A nanobody against a DUF2750 domain-containing protein

A tryptophan, set in a helix right beside a methionine, is the landmark of this site. It belongs to our target, a DUF2750 domain-containing protein from Alteromonadaceae, and nearby lie a strand edge and loops rich in acidic residues. Our binder is a nanobody. Every structure and outcome here is a computational prediction, with no experimental measurement behind it.

The target sequence: MLKDDEFINLNPDQRIAKFFETVNAQGELFILNDDDGCVMLTSDDEEGVPVWPTASLASMWADQEWEHCEAKAISLDVWLSRWTEGLSKDFLNVIIAPLPAEESELMTPEDFADKLA

The starting nanobody: QVQLQESGGGLVQAGGSLRLSCAKSGRGFTISAAGWFRQAPGKEREFVAAIIGARDITNYADSVKGRFTILRDKGMNTAYLQMNSLEPEDTAVYYCAAYVRKPGSKKLYLFWGQGTQVTVSS

Predicted starting complex, target first:
């Protein structure tokens, strides 16, 4: 079982590898959303959807004004068939389990999809 | 407009302590996650510490574990880095970075501070 503290304490390369290992084994990934849409990350010229390997990791961000947001599981089948195309059309990236003060783990939707399966 | 400003740097003797602060400007915004990185002259930037979410989950670089502690205030306006047992190799410009948000928005905004110099003399 992947624990929040264990995941967060991995180095960036290990977190990326662990993310894909986890989501490919479980068949799903997590976003943070509510009835009005999903959480987005914006930094200068980059925008994308943050994704997490577990509901618990996604929910770490659901405090204060976002306490009503919930982690939502998205199956890899739905991600590959709908989200990959949608994000690509909107020029959005995928941001894997972001942490401040570390290099962003940005991927294009196509590169991200290539690591799934 | 959100800006992050570091303070608390300076000159300290080896073995000493300093506490850095990273204060955000901008009414209504809160810090969802904060972190510190540092850069010494001629070297690449190095991750130092990060703190995430309401549960204050922390991560530290191996080089500072046990000596540095990252904290943030209850109001989510300031992050702190408590640095103890400082050594000359800790000399660097320390930068904070933070993901901030505003009520009514589902966007997280990443900002960096301007840096504060920490010099540890032997």
């Amino acid at each position: 079982m992947l624990k929040d503290d264990e995941f967060i304490n991995l180095n960036p390369d290990q977190r990326i590898a662990k993310f894909f290992e986890t989501v490919n084994a479980q068949g799903e990934l997590f976003i943070l959303n509510d009835d009005d849409g999903c959480v987005m990350l914006t930094s200068d010229d980059e925008e994308g959807v943050p994704v997490w390997p577990t509901a618990s990791l996604a929910s770490m961000w659901a405090d204060q004004e976002w306490e009503h947001c919930e982690a939502k599981a998205i199956s890899l089948d739905v991600w590959l068939s709908r989200w990959t195309e949608g994000l690509s059309k909107d020029f959005l990236n995928v941001i894997i389990a972001p942490l401040p003060a570390e290099e962003s783990e940005l991927m294009t939707p196509e590169d991200f999809a290539d690591k799934l399966a | 407009q959100v800006q992050l400003q570091e303070s608390g740097g300076g000159l300290v003797q080896a073995g000493g302590s300093l506490r850095l602060s990273c204060a955000k400007s901008g009414r209504g915004f809160t810090i969802s996650a904060a972190g510190w990185f540092r850069q010494a002259p001629g070297k690449e930037r190095e991750f130092v510490a990060a703190i995430i979410g309401a549960r204050d989950i922390t991560n530290y670089a191996d080089s500072v574990k046990g000596r540095f502690t990252i904290l943030r205030d209850k109001g989510m306006n300031t992050a702190y880095l408590q640095m103890n047992s400082l050594e000359p190799e800790d000399t660097a410009v320390y930068y904070c970075a933070a993901y901030v948000r505003k009520p009514g928005s589902k966007k997280l905004y990443l900002f960096w501070g301007q840096g504060t110099q920490v010099t540890v003399s032997s």

Numbering runs sequentially along each chain, with no antibody scheme. At the start, the nanobody's CDR1 and CDR2 cover the target's Met60, Trp61, Leu99 and Pro100, while CDR3 pairs backbone to backbone with the target strand at Met40 and Thr42. Each mutant is built on the current lead, initially this design, and compared with it.

We begin with A50I/I52Q/K107L. In CDR2, Ala50 rests on target Pro100 and Ile52 on target Met60, Trp61 and Leu99, while Lys107 in CDR3 forms a salt bridge with target Glu47. With these mutations in place, the binder is predicted to fall far short of the lead. No reliable pose emerges. A polar group in a hydrophobic patch and a lost charge are both plausible causes.

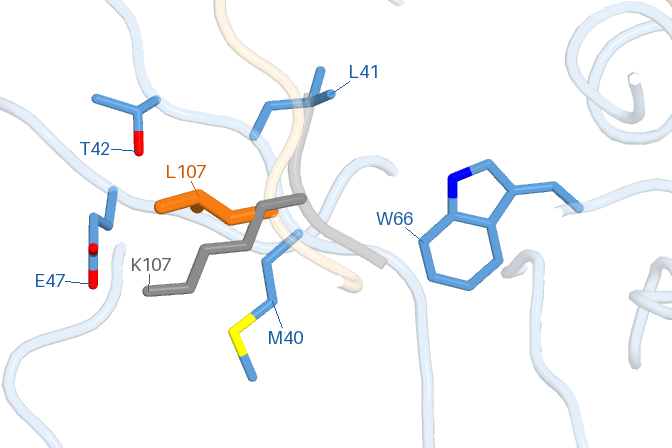
K107L near target Met40, Thr42, Glu47 and Trp66, with the old side chain gray, the new one orange and the target's residues blue. In every panel, a dashed line is a polar contact in that particular model; the description keeps to bonds found in a majority of the models.

Next is G35R/I57M/Y109H. The binder's Gly35 grazes target Pro100 and Ala101, its Ile57 meets target Ile8 and Met60, and its Tyr109 lies against target Thr42. Modelled with the target, this mutant seems a much weaker binder. It finds no dependable pose; perhaps arginine cannot fit where glycine sat, though any of the three could be responsible.

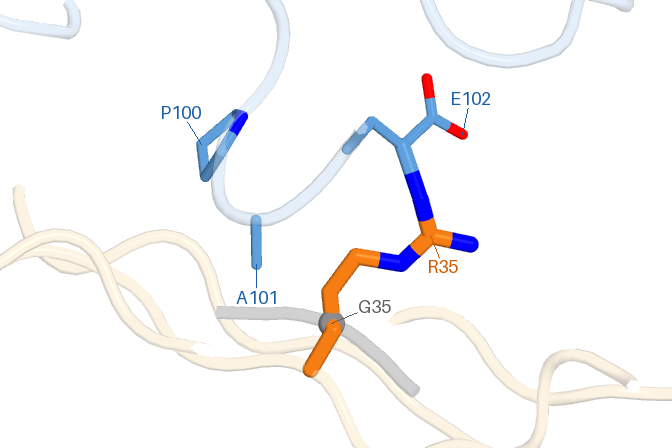
G35R beside target Pro100, Ala101 and Glu102.

Now take A33T, in CDR1, where the alanine sits against target Trp61 and Pro100. The binder is now predicted to bind less readily. Threonine keeps both neighbours, but the binder's Ser32 and Ile52 lose touch with Trp61. The branched side chain may crowd a close fit.

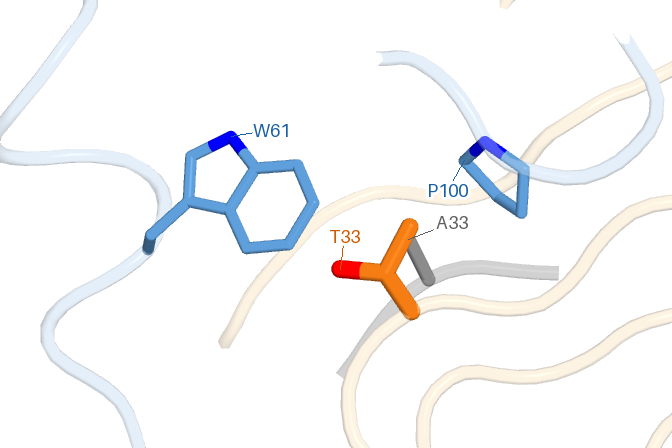
A33T with target Trp61 and Pro100.

V100I/P103Y/S105G alters CDR3. Val100 has no lasting target contact, Pro103 touches target Glu65, and Ser105 makes a backbone hydrogen bond to target Trp66. The predicted effect on binding is a large reduction. The pose becomes uncertain, possibly because removing a proline and adding a glycine loosens the loop.

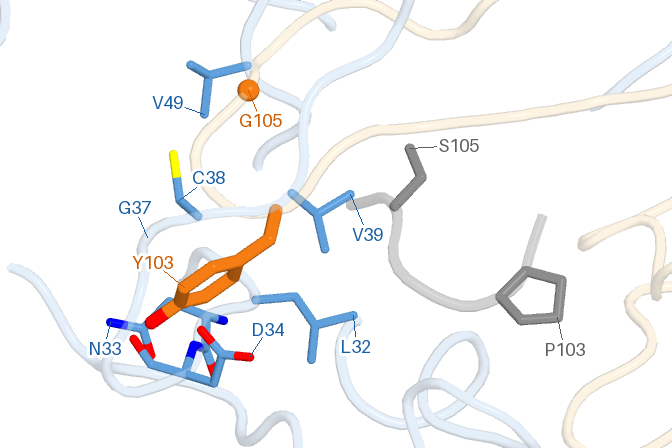
P103Y and S105G, laid onto the earlier design's pose, near target Asp34, Gly37, Cys38 and Val39.

A50Y changes the CDR2 alanine whose only partner is target Pro100. With it in place, the binder is predicted to outbind the lead. The ring reaches target Met60 and Leu99 as well, probably covering hydrophobic surface that alanine left open. The binder's Ser32 and Ala54 also gain hydrogen bonds to target Asp63 and Ala62, respectively. This mutant becomes the current lead.

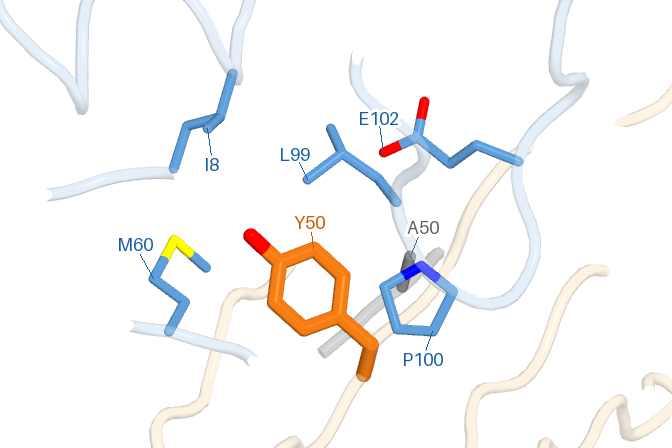
A50Y among target Ile8, Met60, Leu99, Pro100 and Glu102.

I57V shortens a CDR2 side chain that touches target Met60. The modelled complex suggests no real difference in binding. Valine still reaches Met60, although the binder's Tyr50 no longer does, so the extra carbon seems dispensable. We keep isoleucine.

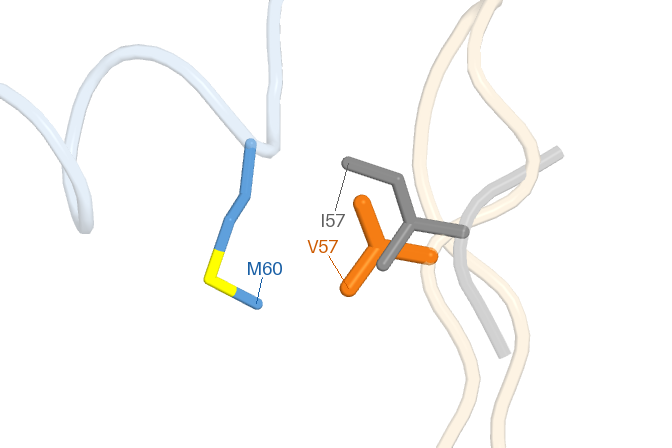
I57V next to target Met60.

Consider Y50L/A54R/Y109S. The binder's Tyr50 spans target Met60, Leu99 and Pro100; its Ala54 bonds to the backbone of target Ala62 and touches Asp63 and Gln64; its Tyr109 meets target Thr42. This mutant is expected to bind far less readily. Arg54 gains a salt bridge to target Glu67 and Ser109 a hydrogen bond to Thr42, but the Ala62 bond goes and Leu50 retains only Leu99. The new polar links apparently cannot repay the lost fit.

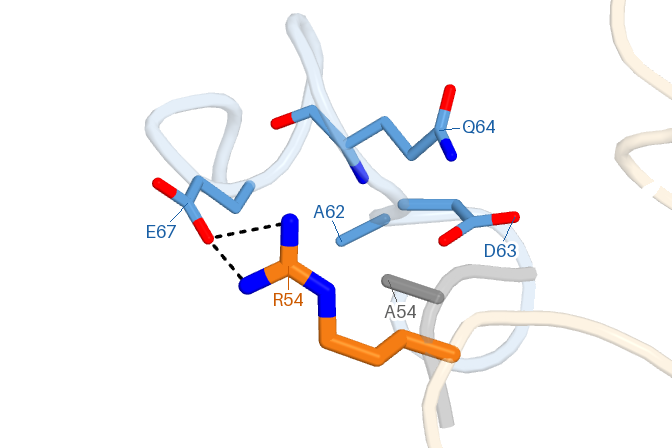
A54R with target Ala62, Asp63, Gln64 and Glu67.

Y50V/I52L/Y109Q replaces the same two tyrosines, along with Ile52, which now lies against target Met60, Trp61 and Pro100. The computed effect on binding is a steep drop. Val50 reaches only Pro100, Leu52 trades Trp61 and Pro100 for target Ile8 and Leu99, and Gln109 just skims target Thr42. Poorer coverage of the hydrophobic patch is a likely cause, though no mutation is isolated.

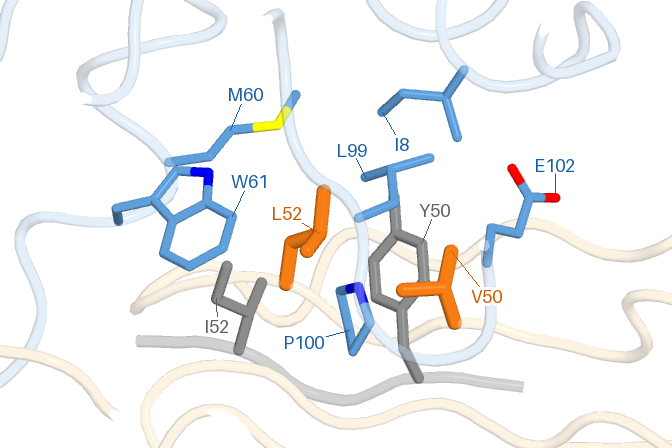
I52L and Y50V around target Met60, Trp61, Leu99 and Pro100.

G104H adds a side chain to a CDR3 glycine whose backbone hydrogen-bonds to target Glu65. With it in place, the binder is predicted to roughly match the lead. The bond survives, as a backbone interaction can, and the ring finds no new partner. Glycine stays.

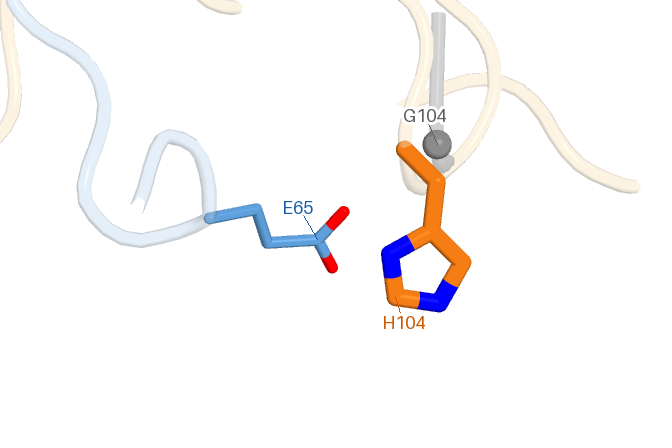
G104H beside target Glu65.

I52Y changes just the isoleucine that meets target Met60, Trp61 and Pro100. In the model, this mutant looks like a far weaker binder. It has no convincing pose, which suggests that the space is too tight for a tyrosine ring.

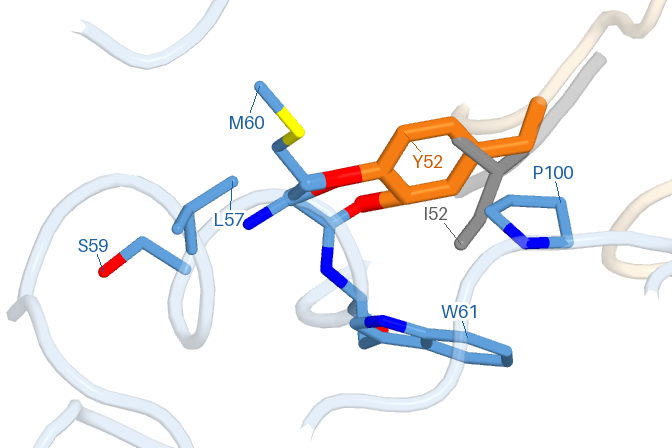
I52Y near target Ser59, Met60, Trp61 and Pro100.

In T30I/D56G/Y109T, neither Thr30 in CDR1 nor Asp56 in CDR2 has a persistent contact in the lead, while Tyr109 rests on target Thr42. The binder is now predicted to bind more readily. Ile30 and Thr109 only brush target Gln64 and Thr42, and Gly56 has no regular partner, but the binder's Ala54 and Arg101 gain hydrogen bonds to target Asp63 and Gln64, respectively. Removing a negative charge may suit this acidic target, or the loops may settle better; we cannot apportion the credit. All three carry forward as the current lead.

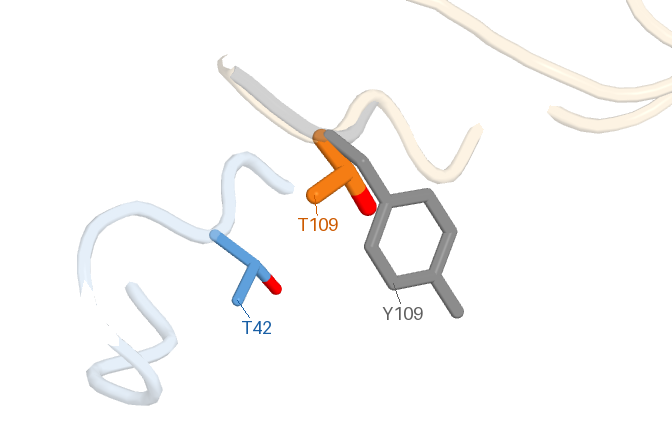
Y109T with target Thr42.

K106M replaces a CDR3 lysine that lies along target Gly37 to Val39, touches Trp66, bonds to the Met40 backbone and forms a salt bridge with Asp34. The predicted effect on binding is a reduction. Methionine keeps the backbone bond and most of the packing, but loses the salt bridge and Trp66. The positive charge probably matters here.

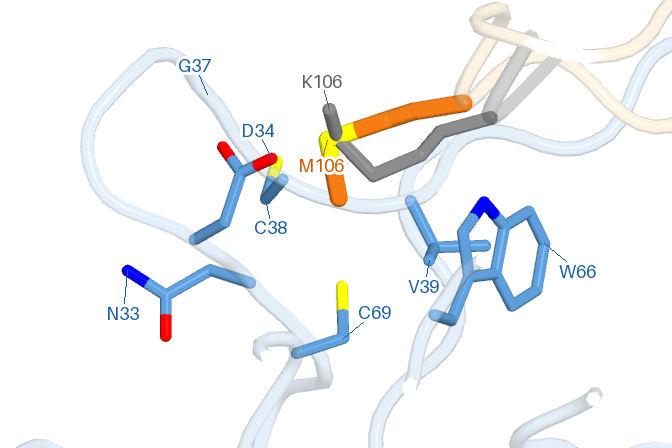
K106M among target Asp34, Gly37, Cys38, Val39 and Trp66.

P103K changes the CDR3 proline, which now only grazes target Glu65. With it in place, the binder is expected to perform about like the lead. Lysine grazes Glu65 too, without a salt bridge, so a nearby opposite charge seems insufficient by itself. Proline stays.

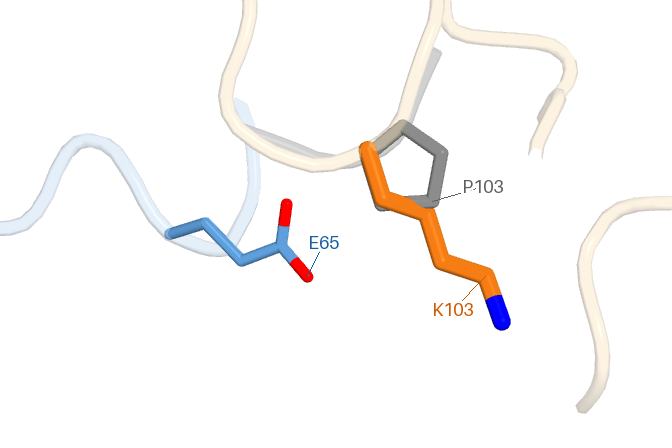
P103K next to target Glu65.

F29S removes a CDR1 ring with no lasting target contact. Modelled in complex, the mutant seems a weaker binder. Serine has no partner either, but the binder's Ala33 loses target Trp61, and the hydrogen bonds recently gained at Ala54 and Arg101 disappear. The phenylalanine may support the loops from within.

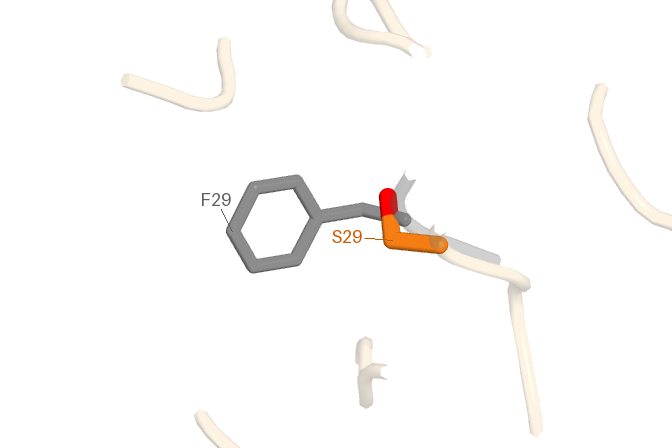
F29S, with no target residue close enough to be drawn.

A33T/I57V/P103K combines mutations at residues touching target Trp61 and Pro100, Met60, and Glu65, respectively. This binder is predicted to bind less readily. Each new residue keeps those neighbours, but the binder's Tyr50 loses Met60. Since the other two were neutral alone, Thr33 is the likeliest cause.

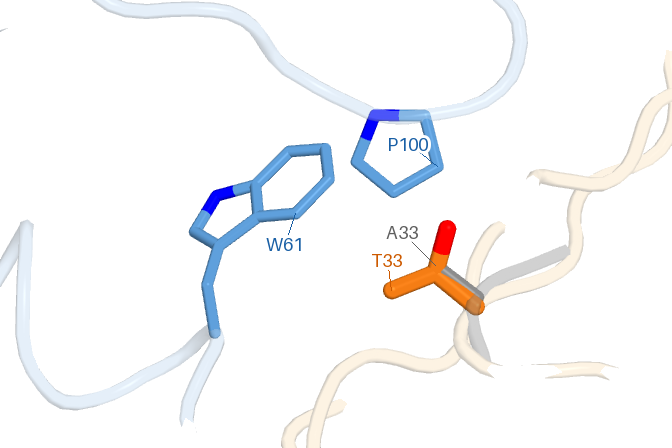
A33T against target Trp61 and Pro100.

A33T/K102E/P103K again changes the alanine by target Trp61 and the proline by target Glu65, plus Lys102, a CDR3 residue without a regular partner. The computed effect on binding is a decrease. Neither Glu102 nor Lys103 of the binder holds a contact, and its Tyr50 again loses target Met60. Thr33 could account for this, so the cost of the charge reversal is unknown.

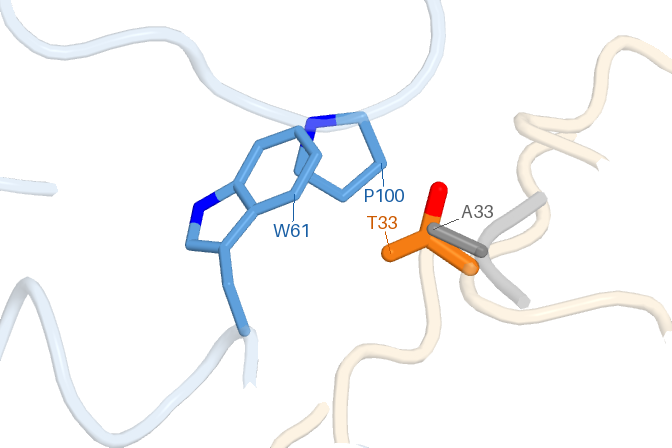
A33T beside target Trp61 and Pro100.

A33T/P103K/L110Y joins that same pair to a change at Leu110, which bonds to the backbone of target Thr42 and touches Ser43. With these in place, the binder is predicted to underperform the lead. Tyr110 preserves both interactions and Lys103 now forms a salt bridge with target Glu65, yet the binder's Tyr50 loses target Met60 once more. Thr33 remains the common suspect.

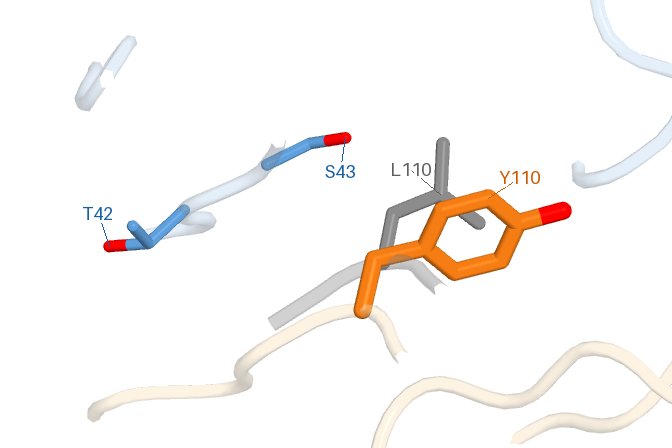
L110Y with target Thr42 and Ser43.

Y50A restores alanine where the tyrosine covers target Met60, Leu99 and Pro100. The modelled mutant appears to be a weaker binder. Only Pro100 remains in reach, supporting the idea that the ring's wider coverage is what counts. Tyrosine stays.

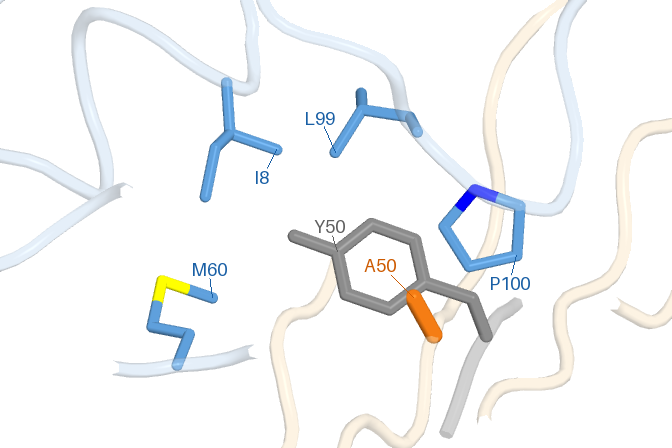
Y50A near target Ile8, Met60, Leu99 and Pro100.

The best design overall is therefore T30I/A50Y/D56G/Y109T, predicted to bind far better than the start, with a confidently modelled interface.

Its sequence: QVQLQESGGGLVQAGGSLRLSCAKSGRGFIISAAGWFRQAPGKEREFVAYIIGARGITNYADSVKGRFTILRDKGMNTAYLQMNSLEPEDTAVYYCAAYVRKPGSKKLTLFWGQGTQVTVSS

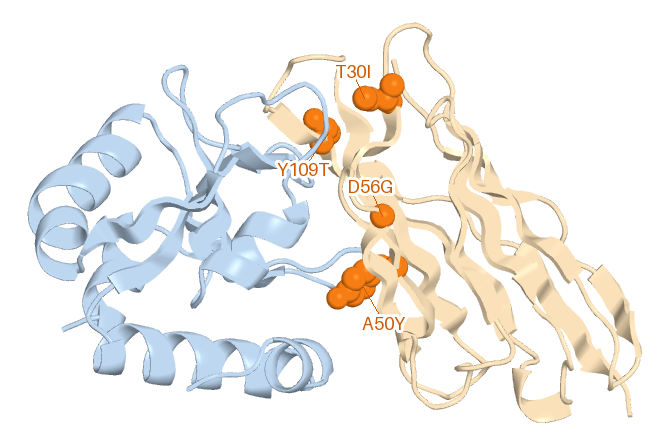
The whole final complex, with the target pale blue, the binder pale orange and the side chains that differ from the start as orange spheres.

So what does this target want? At its patch of Met60, Trp61, Leu99 and Pro100, the predictions favor a binder with a broad aromatic side chain at 50, isoleucine at 52, a small alanine at 33, and isoleucine or valine at 57, with Phe29 kept behind the interface. They favor Lys106 facing target Asp34. The best model also retains salt bridges from the binder's Arg101 and Lys107 to target Asp63 and Glu47, and backbone pairing of binder residues 106, 108 and 110 with the target strand, although these were not tested separately. Ile30, Gly56 and Thr109 are favored as a set, while binder positions 103 and 104 tolerate the substitutions tried. The predictions argue against shrinking position 50, crowding 33 or 52, neutralizing 106, or giving up close fit for a new salt bridge.